The target is hydroxymyristoyl-ACP dehydratase from Myxococcota.

Target sequence: MHSLLKNLPHEGPMLFLDDVEEVSWSTIRTRTTFGPDFLMVHEGAVSPLVVLELFAQSAAALMAHRQAKTDRPDVSGFLLGARKLDVHVDAFAVGDVVRTEAEEKWGAGALAQFDCRCFLGDRLVAEGAINVAAGSL

Starting nanobody, numbered sequentially along the chain: QVKLQESGGGLVQPGGSLRLSCASSVPISRFVFLGWYRQAPGKQRELVAGIILHVITIYADSVKGRFTISRDDAKNTVFLQMNSLTTEDTAVYYCNAAEIIDGDLYLYWGQGTQVTVSS

A model of the two together, with the target as the first chain:
Amino acid sequence: MHSLLKNLPHEGPMLFLDDVEEVSWSTIRTRTTFGPDFLMVHEGAVSPLVVLELFAQSAAALMAHRQAKTDRPDVSGFLLGARKLDVHVDAFAVGDVVRTEAEEKWGAGALAQFDCRCFLGDRLVAEGAINVAAGSL
Amino acid sequence: QVKLQESGGGLVQPGGSLRLSCASSVPISRFVFLGWYRQAPGKQRELVAGIILHVITIYADSVKGRFTISRDDAKNTVFLQMNSLTTEDTAVYYCNAAEIIDGDLYLYWGQGTQVTVSS
């Protein structure tokens, strides 16, 4: 588990990110496997709306990185809203591996807007922009 | 035109308390975020406390247990109660609010109020 994920307040089933594959000042790429024990599995499938939580958690991880949080304060990302959300699949299957990319377009303090995309292999399966607040409970 | 005005800053001895107020010219129910930031001399501005989506409170680790953010919607005011103050709390404190209009995030800032903790 990438050390950046340890700074997120999510635990066990509530943390949807398996790894941070790349992180820069303004971008992050994360990976999620929809295993059989994944919290959002229902009747062998995962709602594609799960991508909003993947976007929010990926943005929170990047915001924690940007704040230079190398100690273990918990940092939560709170979805304030989404715009231009496009989802190109009806569902994800158990066993699917997705990659989520988030890029900060602008931010001020605890607030930021991100452009986000989710991929299944090379296939773009969701995209949108989110407004996020981040901070420690 | 959204305007935010802070009050309640001043000089206080270590161990003392202050209560900051931020009055809004519009209903604070419009805002998805209300918060306080501070900037000490020679340091970057940092989040102190915030209210997210009207109900979720967040705090910087350095102030947890000592500071409390609250709101009074009838008075269009957000508050920061600061207890057990130390010299490290000396800073200009800024009120911040944000709202979403047509999917875009709009931020508003107050002018700041000085808090000085000194013997």

All structures and effects described here are predictions from a structural model, and none has been measured.

Introduced into the binder, G103Q gives a predicted affinity that is severely compromised. Gly103, in CDR3, makes a backbone hydrogen bond to the target's Asn131, whereas the variant has no reliable placement on the target. A side chain may be hard to accommodate here with the surrounding loop as it stands.

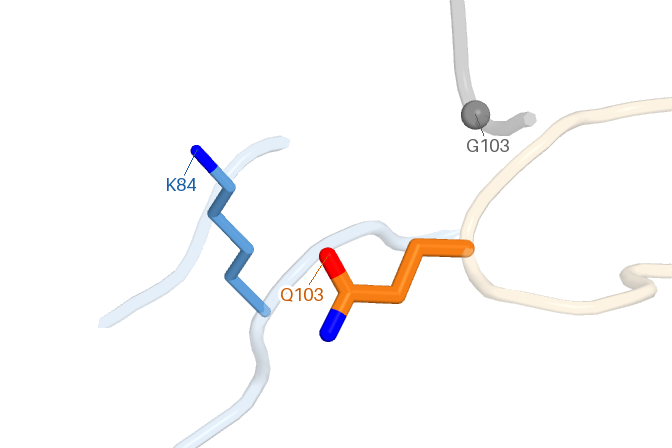
G103Q near the target's Lys84, with the old side chain gray, the new one orange and target residues blue, as in every close-up. Each close-up shows one of several predicted models, with close polar atoms joined by dashes; some don't hold up in repeat predictions, and the text doesn't count them.

L105P is probably a much worse binder. Leu105, also in CDR3, rests against the target's Trp106 and Leu111, and with proline the model cannot settle on a bound arrangement. Proline offers less hydrophobic reach and restricts the backbone, and either could explain the loss.

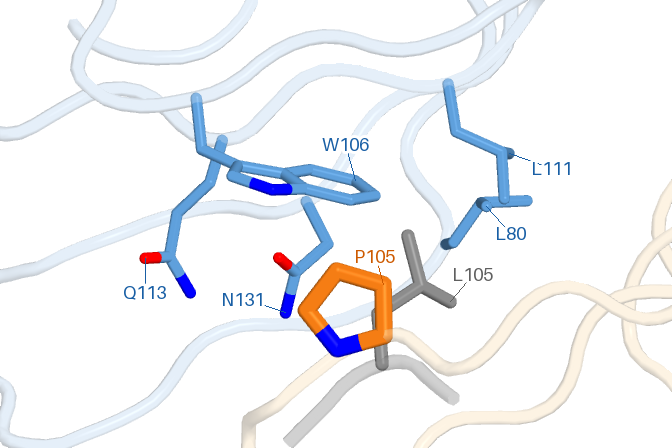
L105P with the target's Leu80, Trp106, Leu111, Gln113 and Asn131.

With I52K, the predicted hold on the target is neither tighter nor looser. Ile52, in CDR2, lies against the target's Phe78 and Ala133, while Lys52 forms a salt bridge with the target's Glu53 in a different binding pose. The similar outcome therefore does not show that the original hydrophobic site accepts a charge. The starting sequence remains the working design.

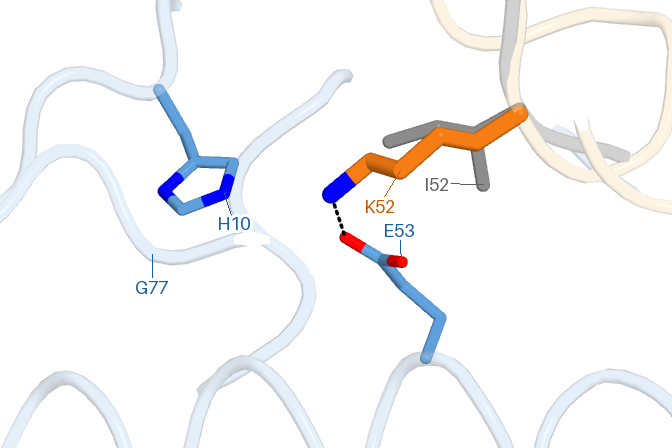
I52K with the target's His10, Glu53 and Gly77, the old binder laid onto the new pose.

F33L/I52V/I100V/L107F, when placed in the working design, shifts predicted binding very unfavorably. All four original residues make hydrophobic contacts with the target: Phe33 with Leu111, Ile52 with Phe78 and Ala133, Ile100 with Leu80, and Leu107 with Trp106 and Leu111. The replacements are also hydrophobic, yet no convincing complex emerges. Shape may matter as much as chemical class, though no single substitution can be blamed.

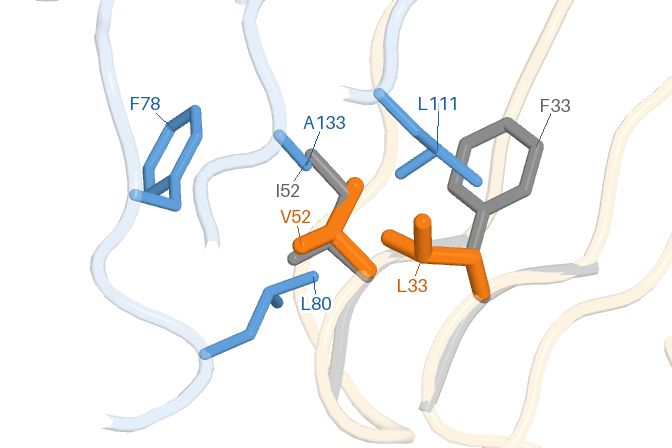
I52V and F33L laid onto the earlier pose, with the target's Phe78, Leu80, Leu111 and Ala133.

Were the binder to take on I52Y/L53A/I100L/L105N, the expected result would be a large loss of binding. Leu53 and Ile100 both cover the target's Leu80, and they change along with the residues facing its Phe78 and Trp106. The variant has no dependable pose, plausibly because shortening Leu53 and making position 105 polar removes nonpolar cover, but the four effects cannot be separated.

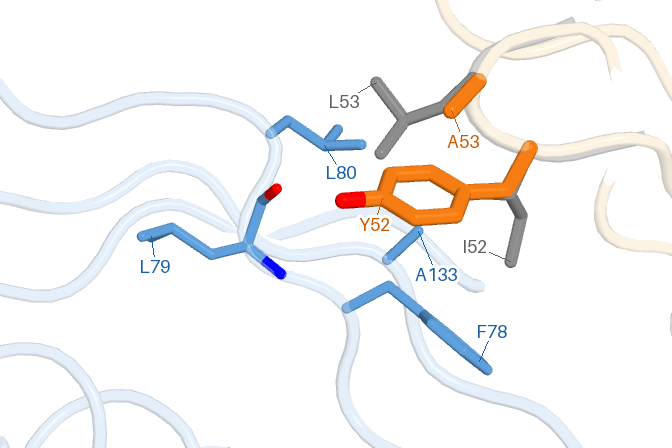
I52Y and L53A laid onto the earlier pose, with the target's Phe78, Leu79, Leu80 and Ala133.

Introducing F33Y lowers the predicted affinity. Phe33, in CDR1, touches the target's Leu111, and tyrosine keeps that contact while adding Ala110, so the contacts alone do not explain the decline. One possibility is that the hydroxyl sits in nonpolar surroundings without a hydrogen-bond partner.

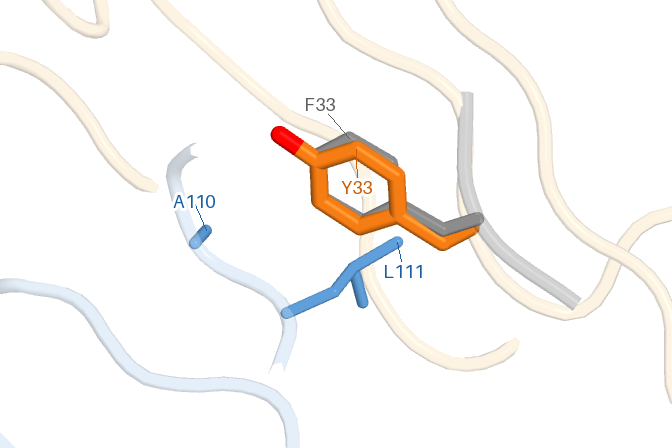
F33Y with the target's Ala110 and Leu111.

I52R/I56F/A98P/L105A is probably a far weaker binder. Ile52 and Ile56 share the target's Phe78, Ala98 only grazes its Leu111, and Leu105 leans on its Trp106 and Leu111. The model finds no trustworthy fit after the change. The new charge, the bulkier ring, the proline and the shortened side chain could each contribute.

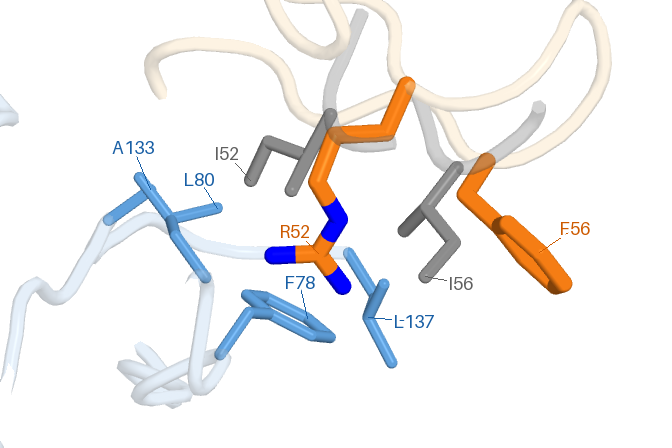
I52R and I56F laid onto the earlier pose, with the target's Phe78, Leu80, Ala133 and Leu137.

G103I loosens the computed hold on the target. The glycine's backbone hydrogen bond to the target's Asn131 gives way to an uncertain pose. Isoleucine branches close to the backbone and may restrict a shape that this loop needs.

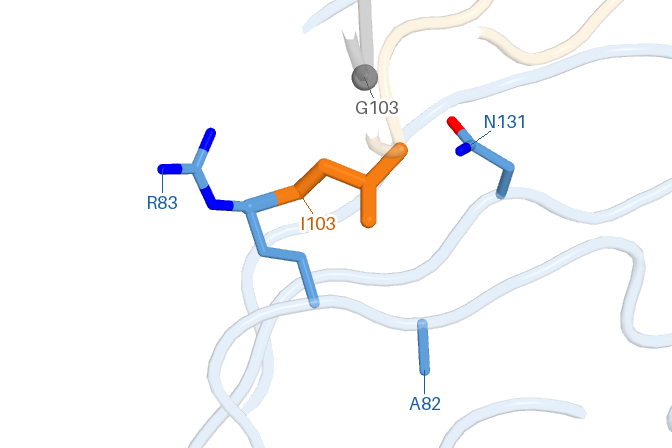
G103I with the target's Ala82, Arg83 and Asn131.

Placing L53F/I56L/I58K/I100L in the working design shifts modelled binding sharply for the worse. Leu53 and Ile100 originally meet the target's Leu80, Ile56 its Phe78, and Ile58 its Gly135 and Ser136. The variant cannot be placed with confidence. Reshaping three nonpolar contacts while adding a charge at a fourth may disturb too much at once.

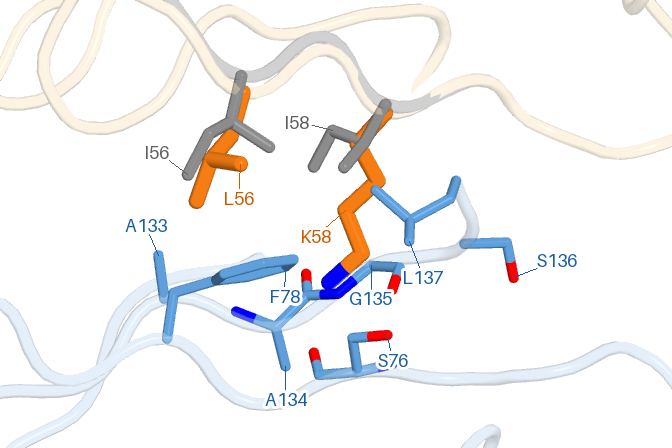
I58K and I56L laid onto the earlier pose, with target residues including Phe78, Gly135, Ser136 and Leu137.

Were the binder to take on I100M, the predicted result would be an improvement in binding. Ile100, in CDR3, contacts the target's Leu80, and methionine keeps that contact while reaching Gly81 as well. Nearby, the binder's Leu105 trades the target's Leu111 for Leu80. A longer, unbranched side chain seems to follow this strand more closely while staying hydrophobic. This variant becomes the working design.

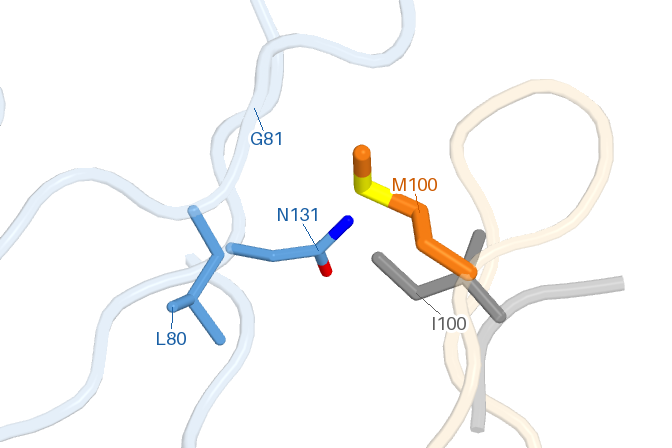
I100M with the target's Leu80, Gly81 and Asn131.

Introduced next, F33P/V55N/D104L/L107I gives a greatly reduced predicted affinity. In the working design, Phe33 meets the target's Ala110 and Leu111, Asp104 forms a salt bridge with its Arg83, and Leu107 touches its Trp106 and Leu111. Val55 has no stable contact. The variant removes both an aromatic ring and a charge pair and has no credible pose, but which change matters most is unresolved.

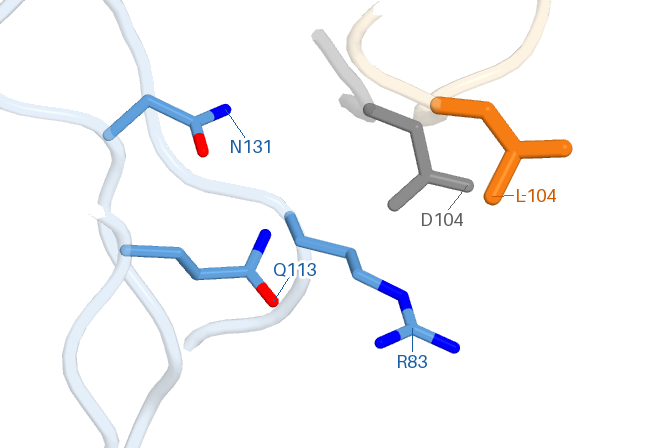
D104L laid onto the earlier pose, with the target's Arg83, Gln113 and Asn131.

G103L is likely a much poorer binder. The model again loses a definite pose, and with it the backbone hydrogen bond to the target's Asn131. Leucine branches farther out than isoleucine, so branching next to the backbone cannot be the whole difficulty at position 103.

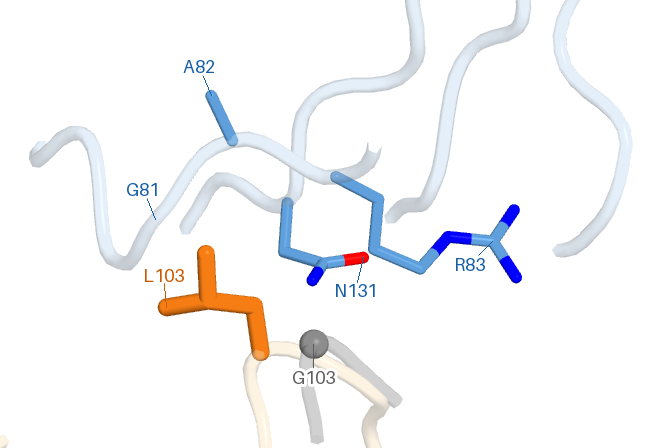
G103L with the target's Gly81, Ala82, Arg83 and Asn131.

With Y59L, the predicted hold is far looser. Tyr59, in CDR2, makes a backbone-to-backbone hydrogen bond with the target's Ser136, a residue that Leu59 merely brushes. The binder's Lys64 also stops packing against Ser136, and its Phe33 loses the target's Ala110. Leucine has the same backbone atoms, so the tyrosine ring probably helps hold them in position.

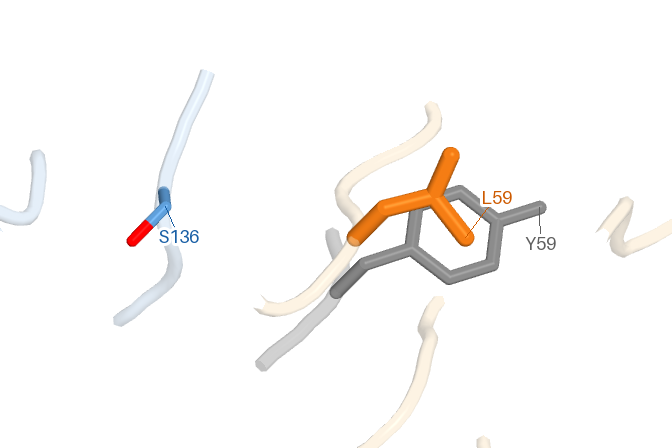
Y59L with the target's Ser136.

G103Q, now placed in the working design containing Met100, shifts predicted binding strongly downward. As before, a well-defined complex with a backbone hydrogen bond to the target's Asn131 gives way to an unsettled one. Met100 alone does not make glutamine acceptable here.

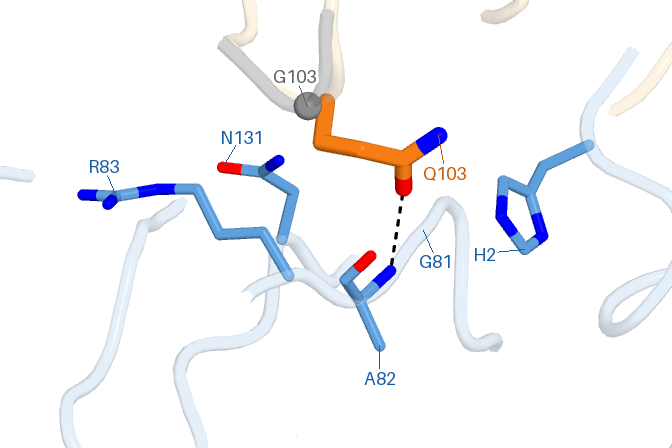
G103Q with the target's His2, Gly81, Ala82, Arg83 and Asn131.

If the binder took on L105T, a major loss of binding would be expected. Leu105 now lies against the target's Leu80, Trp106 and Asn131, and the threonine variant finds no secure position. Together with the proline result, this suggests that the site needs a sizeable hydrophobic side chain.

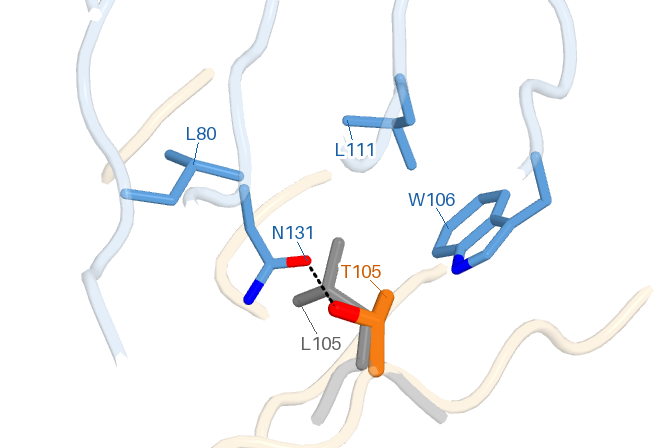
L105T with the target's Leu80, Trp106, Leu111 and Asn131.

Introducing D102K leaves the predicted affinity essentially conserved. Asp102, in CDR3, makes only glancing contact with the target's Arg83, and lysine has no persistent partner. Tolerance of a charge reversal suggests that this position contributes little, and the working design keeps its aspartate.

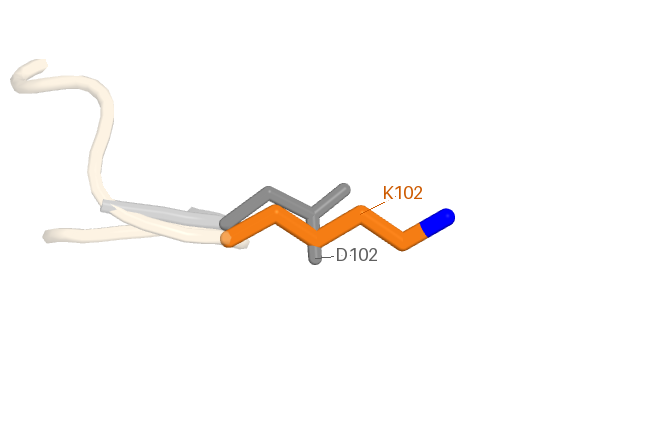
D102K, with no target residue close enough to be drawn.

V55T/G103Q/D104Q/L105F is probably a better binder. Gln103 keeps the backbone hydrogen bond to the target's Asn131, adds another to that residue and one to the backbone of Ala82, and lies along Gly81, Ala82 and Arg83. Phe105 retains the leucine's contacts with the target's Leu80, Trp106 and Asn131 and extends to Leu111 and Gln113. Gln104 gives up the salt bridge and only skims the target's Arg83 and Gln113, while position 55 still makes no lasting contact. The binder's Met100 moves from the target's Gly81 to Asn131, and its Leu107 lets go of the target's Leu111.

G103Q is strongly unfavorable alone, so its fit here appears to depend on the accompanying substitutions. The changes at 104 and 105 may let the loop seat the glutamine, although no variant isolates their roles. All four are carried into the working design.

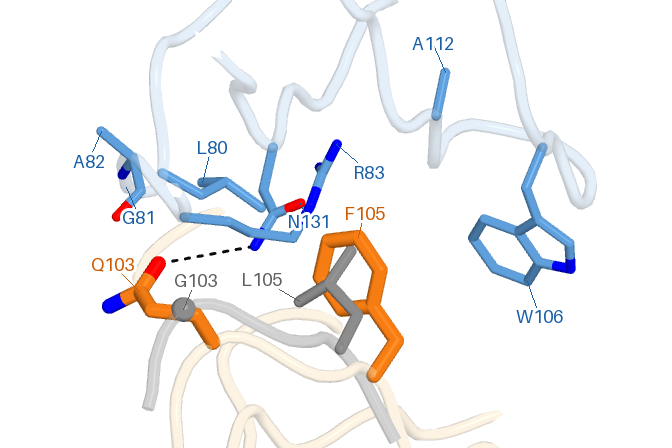
L105F and G103Q with target residues including Leu80, Ala82, Arg83, Trp106 and Asn131.

With E99R, the computed hold on the target is about the same. Neither glutamate nor arginine at this CDR3 position engages the target consistently, which may explain why the charge matters so little. The working design keeps Glu99.

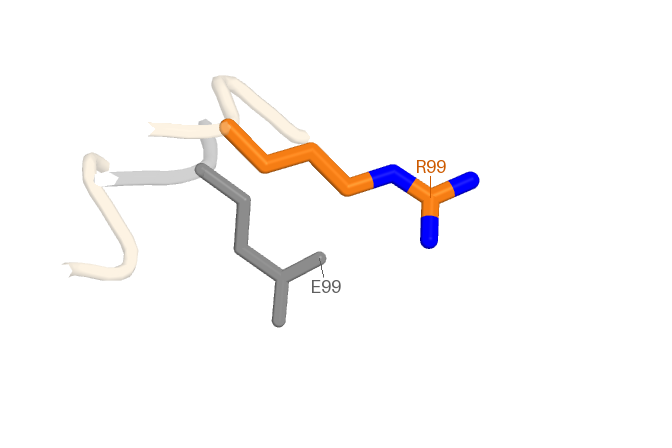
E99R, with no target residue close enough to be drawn.

The best design overall carries V55T/I100M/G103Q/D104Q/L105F. It is predicted to bind far better than the starting nanobody, though confidence in its modelled interface is only moderate.

Final sequence: QVKLQESGGGLVQPGGSLRLSCASSVPISRFVFLGWYRQAPGKQRELVAGIILHTITIYADSVKGRFTISRDDAKNTVFLQMNSLTTEDTAVYYCNAAEMIDQQFYLYWGQGTQVTVSS

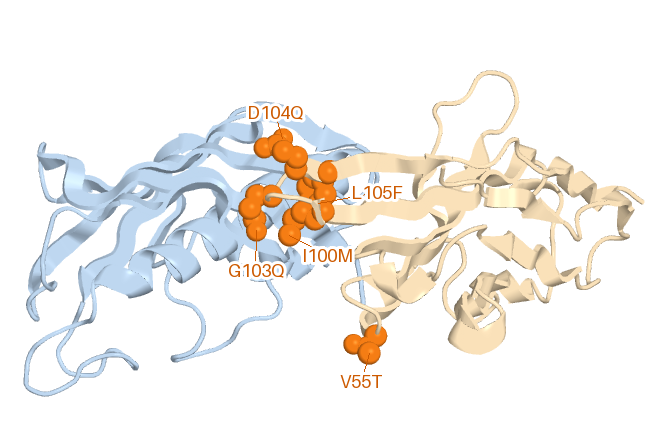
The final complex, with the target pale blue, the binder pale orange and the side chains that differ from the start as orange spheres.

The predictions favor a binder that covers the target's hydrophobic strand residues with well-fitted nonpolar side chains. Binder residues Ile52 and Ile56 meet the target's Phe78, Leu53 and a flexible Met100 cover its Leu80, and Phe33, preferred over tyrosine, faces its Ala110 and Leu111. Position 105 favors a large hydrophobic residue, with phenylalanine spanning the target's Leu80, Trp106 and Leu111 and the binder's Leu107 adding cover on Trp106.

Polar contacts border this patch. The binder's Gln103 hydrogen-bonds to the target's Ala82 and Asn131, but is favored only in company with Thr55, Gln104 and Phe105; otherwise glycine is the safer choice. The binder's Tyr59 is worth keeping for its backbone bond to the target's Ser136. In the framework, Tyr37 bonds to the target's Ala110, Lys64 bonds to its Ser136 and Leu137, and Asp61 pairs with its Arg72. Charge at binder positions 99 and 102 makes little predicted difference. The predictions disfavor small, polar or proline residues at 105, isoleucine or leucine at 103, leucine at 59, and reshaping several of the hydrophobic contacts at once.